Mutations in a nanobody modelled against a Tsi6 domain-containing protein

A tryptophan, the only one in the target, marked one side of a largely helical site lined with leucines, histidines and acidic residues. The target was a Tsi6 domain-containing protein from Gammaproteobacteria, and the binder was a nanobody. All structures and outcomes were computed, and none was tested experimentally.

Target sequence: MTATDRLSLLQYEHLGLDDVAAAEFKVALGELRKLALGDRYEHHAALHLGDIAEAENRQQLDQTKNWGIGFLQGLTCAQTLTEEQVRALRGVFQAAAKRSLARMPG

Starting nanobody, numbered sequentially along the chain: EVQLVESGGGLVQAGGSLRLSCVASGIILSRPRMAWYRQPPGNERDWVATISPVSPGYADSVKGRFTVSRDNAKNTLYLQMNSLEPEDTATYYCWDMYNEIWGQGTLVTVSS

Computed backbone of the complex, before any changes:
Amino acid sequence: MTATDRLSLLQYEHLGLDDVAAAEFKVALGELRKLALGDRYEHHAALHLGDIAEAENRQQLDQTKNWGIGFLQGLTCAQTLTEEQVRALRGVFQAAAKRSLARMPG
Amino acid sequence: EVQLVESGGGLVQAGGSLRLSCVASGIILSRPRMAWYRQPPGNERDWVATISPVSPGYADSVKGRFTVSRDNAKNTLYLQMNSLEPEDTATYYCWDMYNEIWGQGTLVTVSS
Repeated sequence: MTATDRLSLLQYEHLGLDDVAAAEFKVALGELRKLALGDRYEHHAALHLGDIAEAENRQQLDQTKNWGIGFLQGLTCAQTLTEEQVRALRGVFQAAAKRSLARMPG
Repeated sequence: EVQLVESGGGLVQAGGSLRLSCVASGIILSRPRMAWYRQPPGNERDWVATISPVSPGYADSVKGRFTVSRDNAKNTLYLQMNSLEPEDTATYYCWDMYNEIWGQGTLVTVSS
């Protein structure tokens, strides 16, 4: 199995998302792809966006957000993306979390 | 070191059932999403099923016949395969999408 299989693994069907989560994921994925970060970063960022879109309550949302923050901190530490790229990616995660939160009752 | 070990494969006649296990070891496994893939002889690896905390997803070719489940206390992912067909013959792999780790695979052979 090679690195080229990452893109096929990011199809929403392979993530197992239900229809509501899939619709929110599609929006977030579109924003992510505009950043043109490359396959490796896109793959892992998309996994986090799927988790955020799938959250059903505040506890799950907080957990998935924290995983995303850890990923962003790792990217910052590794200095493999520019500060501007990491900031833009953080914005994509924040927007996804806002959409997921707005869907939640109470 | 993170490892995934599949087991439970073997030879079964068409219409039969098998249950595959994938045991994870190392520093894991609160991540919510893991998957099963399979590679038929001479072909590319195909998606079979994904488990998440909300609901599982399945490839159309296995819906209604295969069930994915997990036991987080045992760090184990399962694939229950019923009504097996010769076209299900493949090496089955579990996949940790987040760590990008494949197991070594377990061979399932379905004979007519």

In the starting model, binder R33 in CDR1 formed salt bridges with target D51 and E54, packed against L15 and hydrogen-bonded to its backbone. Binder framework residues Y37 and W47 lay against target H14. Each round mutated the baseline, the best design up to that point.

Round 1 tested P32I/S52R/P53K. Binder P32 in CDR1 had rested on target W67, while in CDR2, S52 hydrogen-bonded to target E54 and P53 grazed it. The predicted call was far worse. No reliable pose emerged, so any explanation was tentative, but replacing two prolines and adding two long side chains may have distorted the loops.

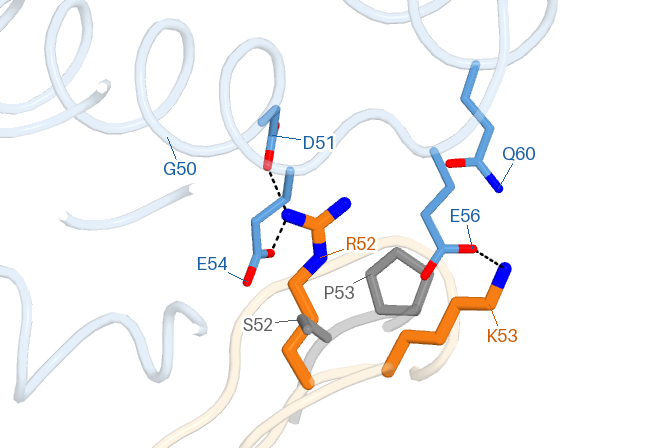
Binder S52R/P53K near target D51, E54 and E56, with old side chains gray, new ones orange and target residues blue. Throughout, dashed lines are the polar contacts of just the one model drawn; only those that persist from model to model count as bonds in the text.

Round 2 tested S55H at a CDR2 serine that had only brushed target G16. It appeared to improve predicted binding and became the baseline. The histidine packed against target D18 and E54 and hydrogen-bonded to E54, suggesting that a larger polar side chain could reach acidic groups the serine had missed.

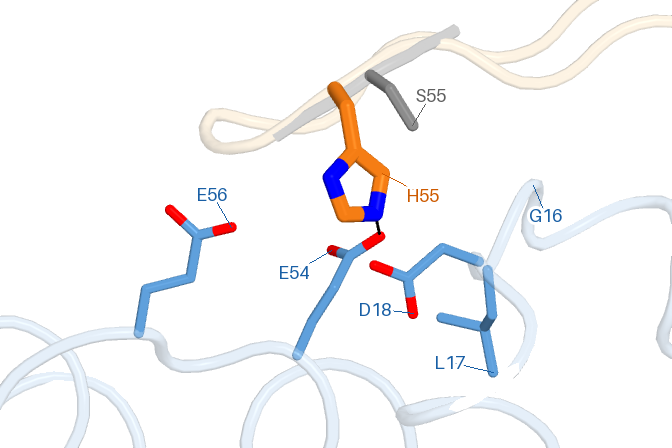
Binder S55H near target G16, D18 and E54.

Round 3 tested V54F/M97F/Y98E/E100R. Binder V54 had touched target E54 and E56. In CDR3, M97 lay on target L15 and L47, Y98 contacted target H44, L47, H48 and D51, and E100 had no stable partner. In our computational screen, the set was predicted to strengthen binding, and it was carried forward. The pose shifted, bringing binder F54 against target Q60, T64 and W67 and binder F97 against target Q11, H14, L15 and L47. Binder R100 paired with target D39 and H43, while E98 made little contact. Broader aromatic packing plausibly helped, although no single mutation could be credited.

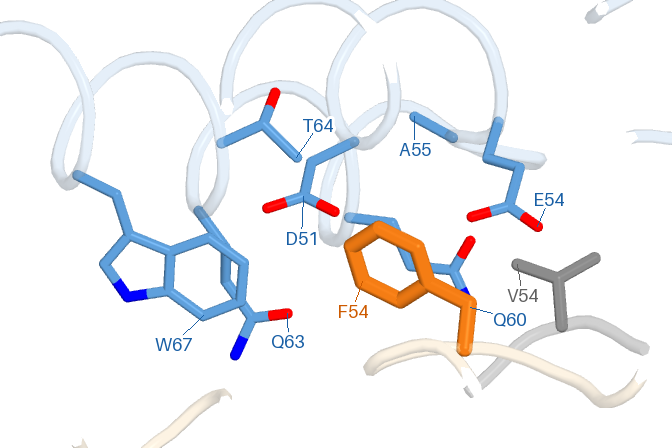
Binder V54F near target E54, Q60, T64 and W67.

Round 4 tested R33P/T50S/F54K/E98R. These replaced the binder's salt-bridging R33, the CDR2 threonine bonded to the backbone of target H14, the ring against target W67 and a loosely engaged glutamate. Predicted binding fell far below the baseline. In a shifted pose, binder K54 paired with target E56 and binder R98 with target D51. These new charge pairs apparently could not replace the arginine's network and the aromatic packing.

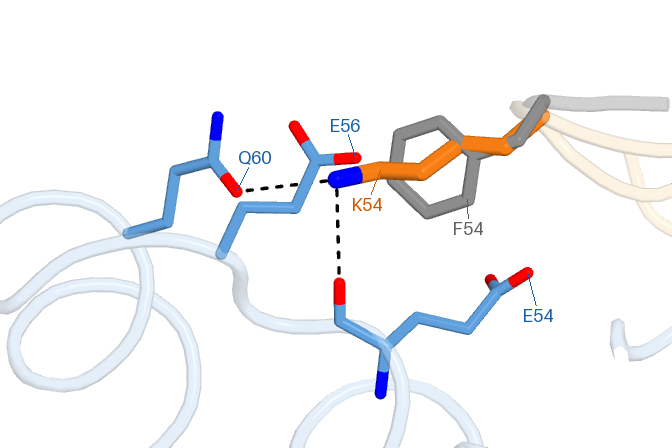
Binder F54K near target E54, E56 and Q60, with the old binder laid onto the new pose.

Round 5 tested R31L/S52R/G57R/E98L. Binder R31 in CDR1 had contacted target D51 and W67, S52 bonded to target E54, and G57 and E98 made only glancing contacts. The model's verdict was an impaired binder. Binder R52 formed a salt bridge with target E54 and binder L98 packed on target H44 and L47, but L31 had no steady partner. Binder W47 and T50 also lost contacts with target H14, perhaps because the added arginines crowded CDR2.

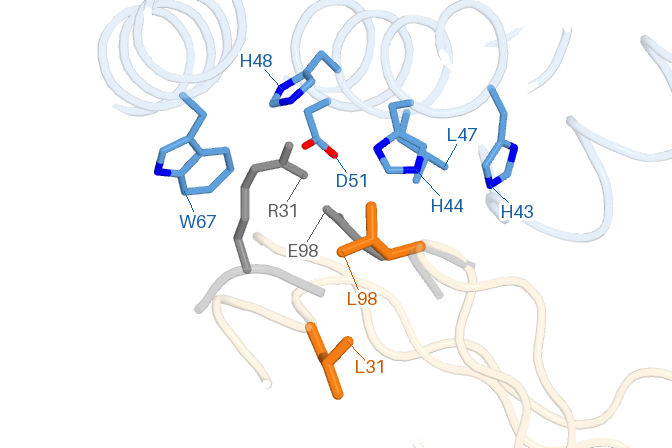
Binder E98L/R31L near target H44, L47, D51 and W67.

Round 6 tested R31N/R33L/P53S/F97M. Both binder arginines had paired with target D51, P53 packed on target D51 and W67, and F97 covered target L15 and L47. Predicted affinity weakened sharply. Binder N31 disengaged, L33 touched only target L47, and M97 kept just a backbone bond to target H43. A hydrogen bond from binder S53 to target D51 was probably a poor exchange for the lost salt bridges and packing.

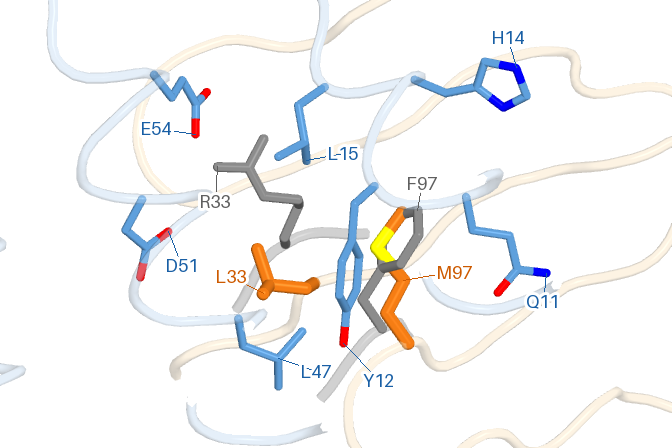
Binder F97M/R33L near target H14, L15, L47, D51 and E54.

Round 7 tested R31Y/W95Q/F97H/E98A. Binder R31 had bridged target D51 and W67, W95 and F97 in CDR3 both touched target Q11, and E98 skimmed target H43, H44 and L47. The computed call was worse. Binder Y31 retained only the contact with target W67, Q95 had none, and H97 kept target L15 and L47 but lost Q11 and H14. A lost charge pair and reduced hydrophobic coverage may have outweighed new backbone bonds from binder A98.

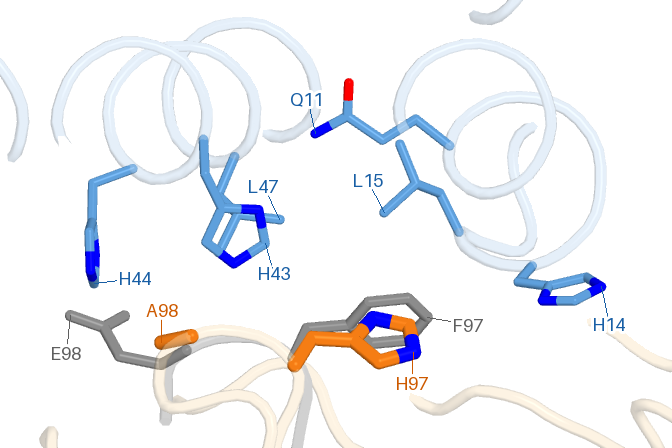
Binder F97H/E98A near target Q11, H14, L15 and L47.

Round 8 tested P53A/P56A/N99T. Of these binder residues, only P53 had steady contacts, with target D51 and W67. The set appeared to impair binding in the model. Binder A53 kept only target W67, and elsewhere binder R33 lost its hold on target L15. Removing two CDR2 prolines together may have loosened the loop, though N99T could also have contributed.

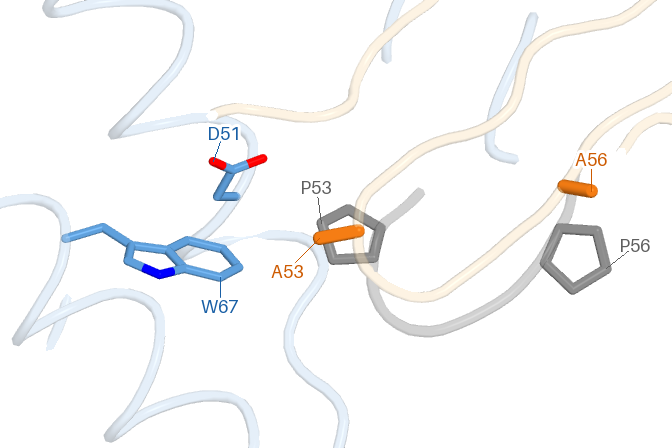
Binder P53A/P56A with target D51 and W67.

Round 9 tested R33T alone, replacing the arginine that linked target L15, D51 and E54. The screen predicted weaker binding. The threonine merely grazed target L15 and D51. This isolated the arginine's contribution and suggested that its reach and positive charge suited the acidic pair.

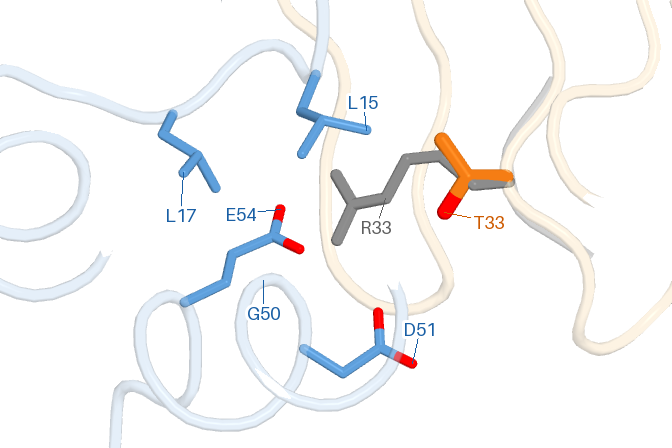
Binder R33T near target L15, D51 and E54.

Round 10 tested R31K/F54L/G57R/R100Q. Binder R31 and R100 had paired with target D51 and D39, respectively, F54 lay against target W67, and G57 brushed target G16. Computed binding was weakened relative to the baseline. Binder L54 preserved the ring's contacts, but K31 disengaged despite its charge and Q100 kept only target H43. Binder R57 reached target D18 while binder Y37 and W47 lost contacts with target H14. As in round 5, G57R may have disturbed that edge.

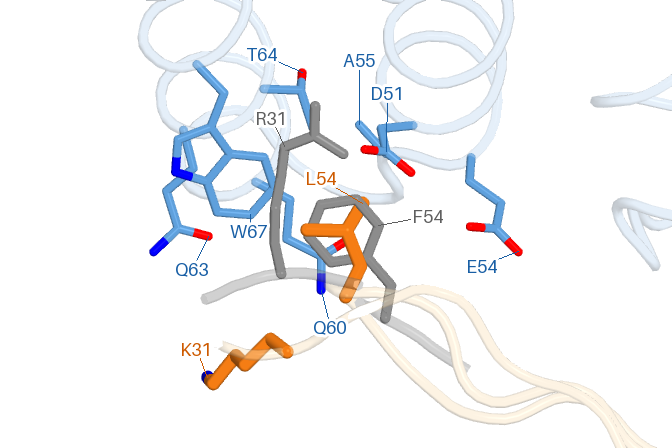
Binder F54L/R31K near target D51, Q60, T64 and W67.

Round 11 tested R100G alone, removing the side chain that engaged target D39 and H43. The predicted verdict was an equivalent binder, and the baseline was retained. The glycine only grazed target R6, while binder Y37 and W95 gained packing on target L9. The salt bridge thus seemed dispensable, perhaps because it was peripheral or because the new packing compensated.

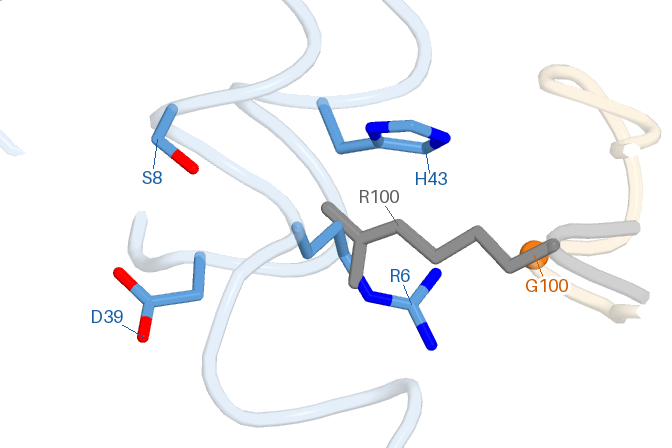
Binder R100G near target R6, D39 and H43.

Round 12 tested L29I/P53A/N99H/R100E. Binder L29 and N99 had no steady contacts, P53 touched target D51 and W67, and R100 engaged target D39 and H43. Predicted affinity stayed about the same, and the set was not adopted. Binder A53 still met target W67, and binder E100 packed on target H43. Even charge reversal seemed tolerable there, and P53A alone became a less likely explanation for round 8.

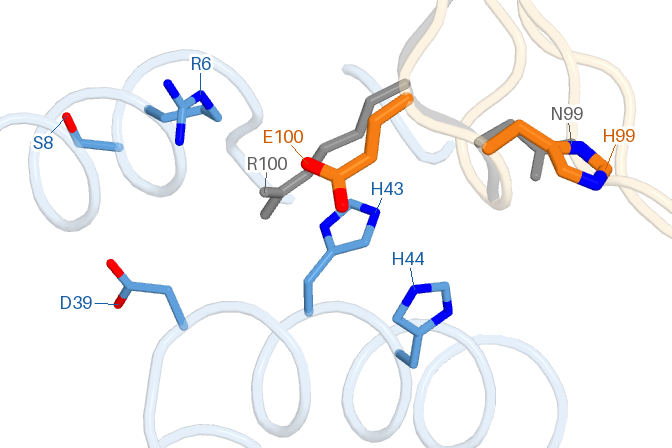
Binder R100E/N99H near target R6, D39, H43 and H44.

Round 13 tested R31K/R33T/P53R at three binder residues that had all contacted target D51. The modelled call was worse. Binder R53 formed its own salt bridge with target D51, but K31 disengaged and T33 scarcely reached target L15. Moving the positive charge to CDR2 apparently did not make up for its loss at binder position 33.

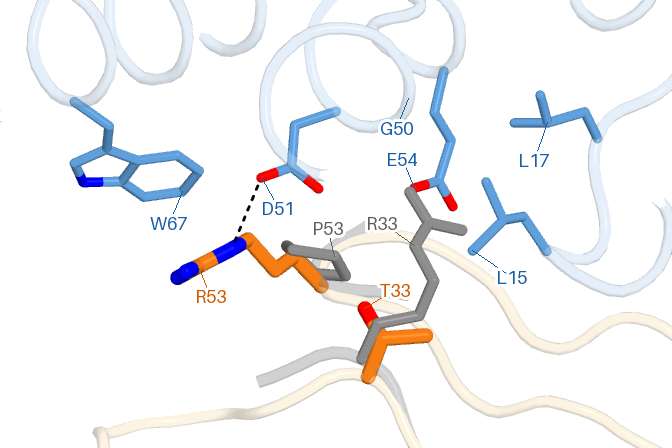
Binder R33T/P53R near target L15, D51, E54 and W67.

Round 14 tested R33Y/E98L/R100H. The binder arginines had formed salt bridges, R33 with target D51 and E54 and R100 with target D39, while E98 was barely engaged. The set appeared to reduce predicted binding. Binder Y33 packed on target L15, L47 and G50 and hydrogen-bonded to D51 and E54, and binder L98 and H100 also made contacts. The result suggested that neutral hydrogen bonds could not substitute for charge at the acidic pair.

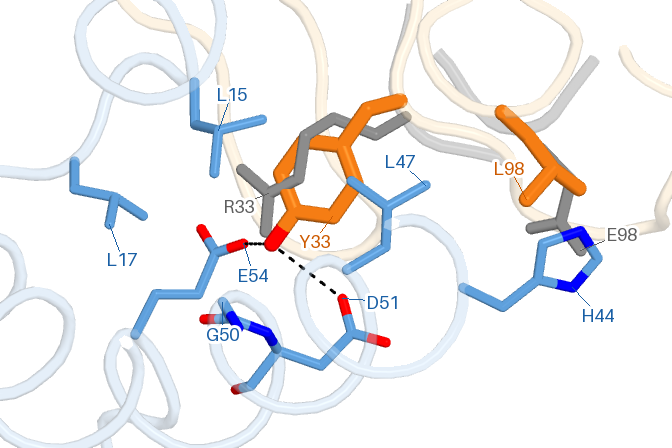
Binder R33Y/E98L near target L15, L47, D51 and E54.

Round 15 tested H55N/E98A/R100E. Binder H55 had bonded to target E54, E98 skimmed target H44 and L47, and R100 paired with target D39. The screen predicted essentially unchanged binding, so the baseline stood. Binder N55 bonded to target E56 and binder E100 paired with target R6, while A98 remained marginal. Alternative polar partners probably made these positions accommodating.

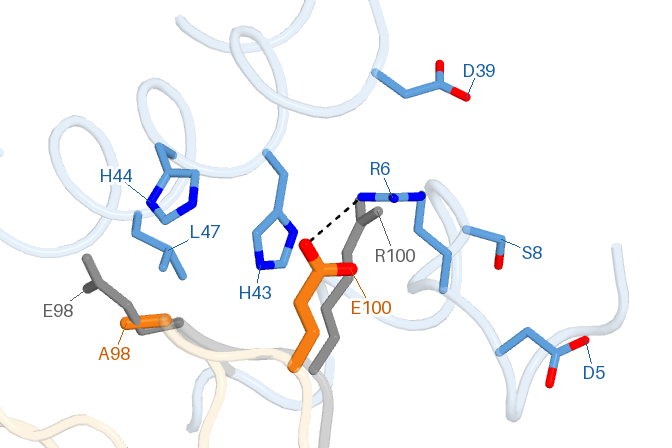
Binder R100E/E98A near target R6, D39, H43 and L47.

Round 16 tested R33V/E98T/R100N. Binder R33 had held target L15, D51 and E54, E98 had little contact, and R100 engaged target D39 and H43. Predicted binding dropped far below the baseline, and the model found no dependable pose. R33V was the likeliest cause, since the other two positions had tolerated substitution.

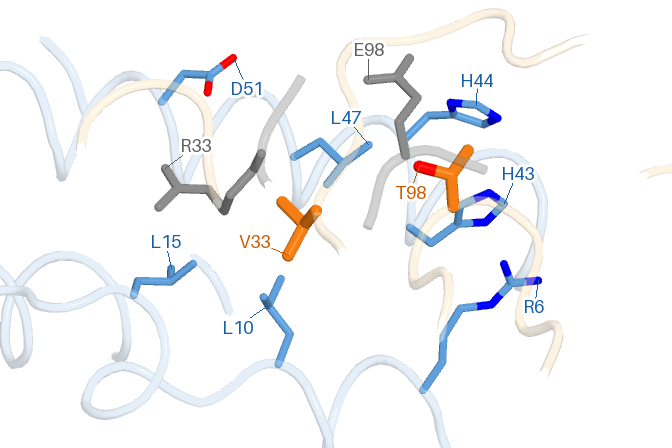
Binder R33V/E98T near target L15, H44, L47 and D51.

Round 17 tested L29I/P32N/P56A at two CDR1 residues and one CDR2 residue, none in steady contact with the target. The computed verdict was an improved binder, which became the baseline. Only binder A56 touched the target, grazing G16. Binder H55 gained a bond to the backbone of target E54, while binder R31 lost its salt bridge with target D51. These contacts did not explain the gain, which may have reflected altered loop shape.

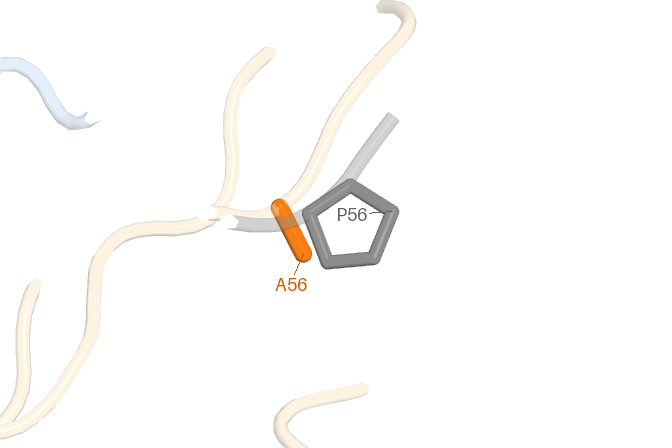
Binder P56A, with no target residue close enough to be drawn.

The round 17 design was the best overall, carrying L29I/P32N/V54F/S55H/P56A/M97F/Y98E/E100R. It had a confidently modelled interface and was predicted to bind far better than the starting nanobody.

Final sequence: EVQLVESGGGLVQAGGSLRLSCVASGIIISRNRMAWYRQPPGNERDWVATISPFHAGYADSVKGRFTVSRDNAKNTLYLQMNSLEPEDTATYYCWDFENRIWGQGTLVTVSS

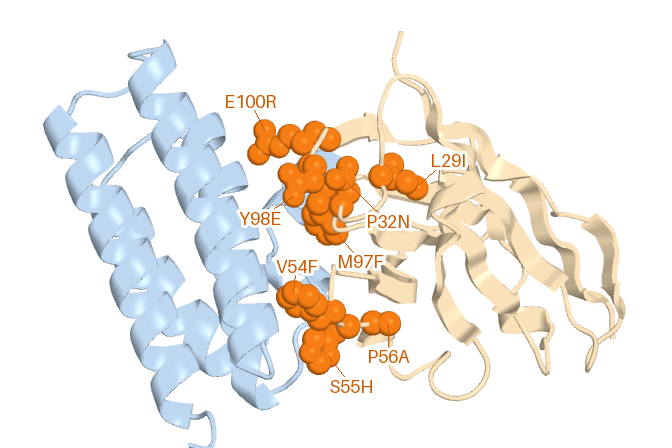
The final complex, with the target pale blue, the binder pale orange and side chains that differ from the start as orange spheres.

The predictions most clearly favored arginine at binder position 33, spanning target L15, D51 and E54. They also favored phenylalanine at binder positions 54 and 97, against target W67 and the L15/L47 patch, although neither was tested alone. A polar side chain at binder position 55 suited target E54 and E56. The best design kept binder R31 and P53 on target W67, S52 on target E54, and Y37, W47 and T50 around target H14, whereas binder positions 98 and 100 were permissive. The changes to avoid were replacing binder R33 and, less certainly, replacing R31 or putting arginine at binder positions 52 or 57. New salt bridges elsewhere did not make up for disrupting these contacts.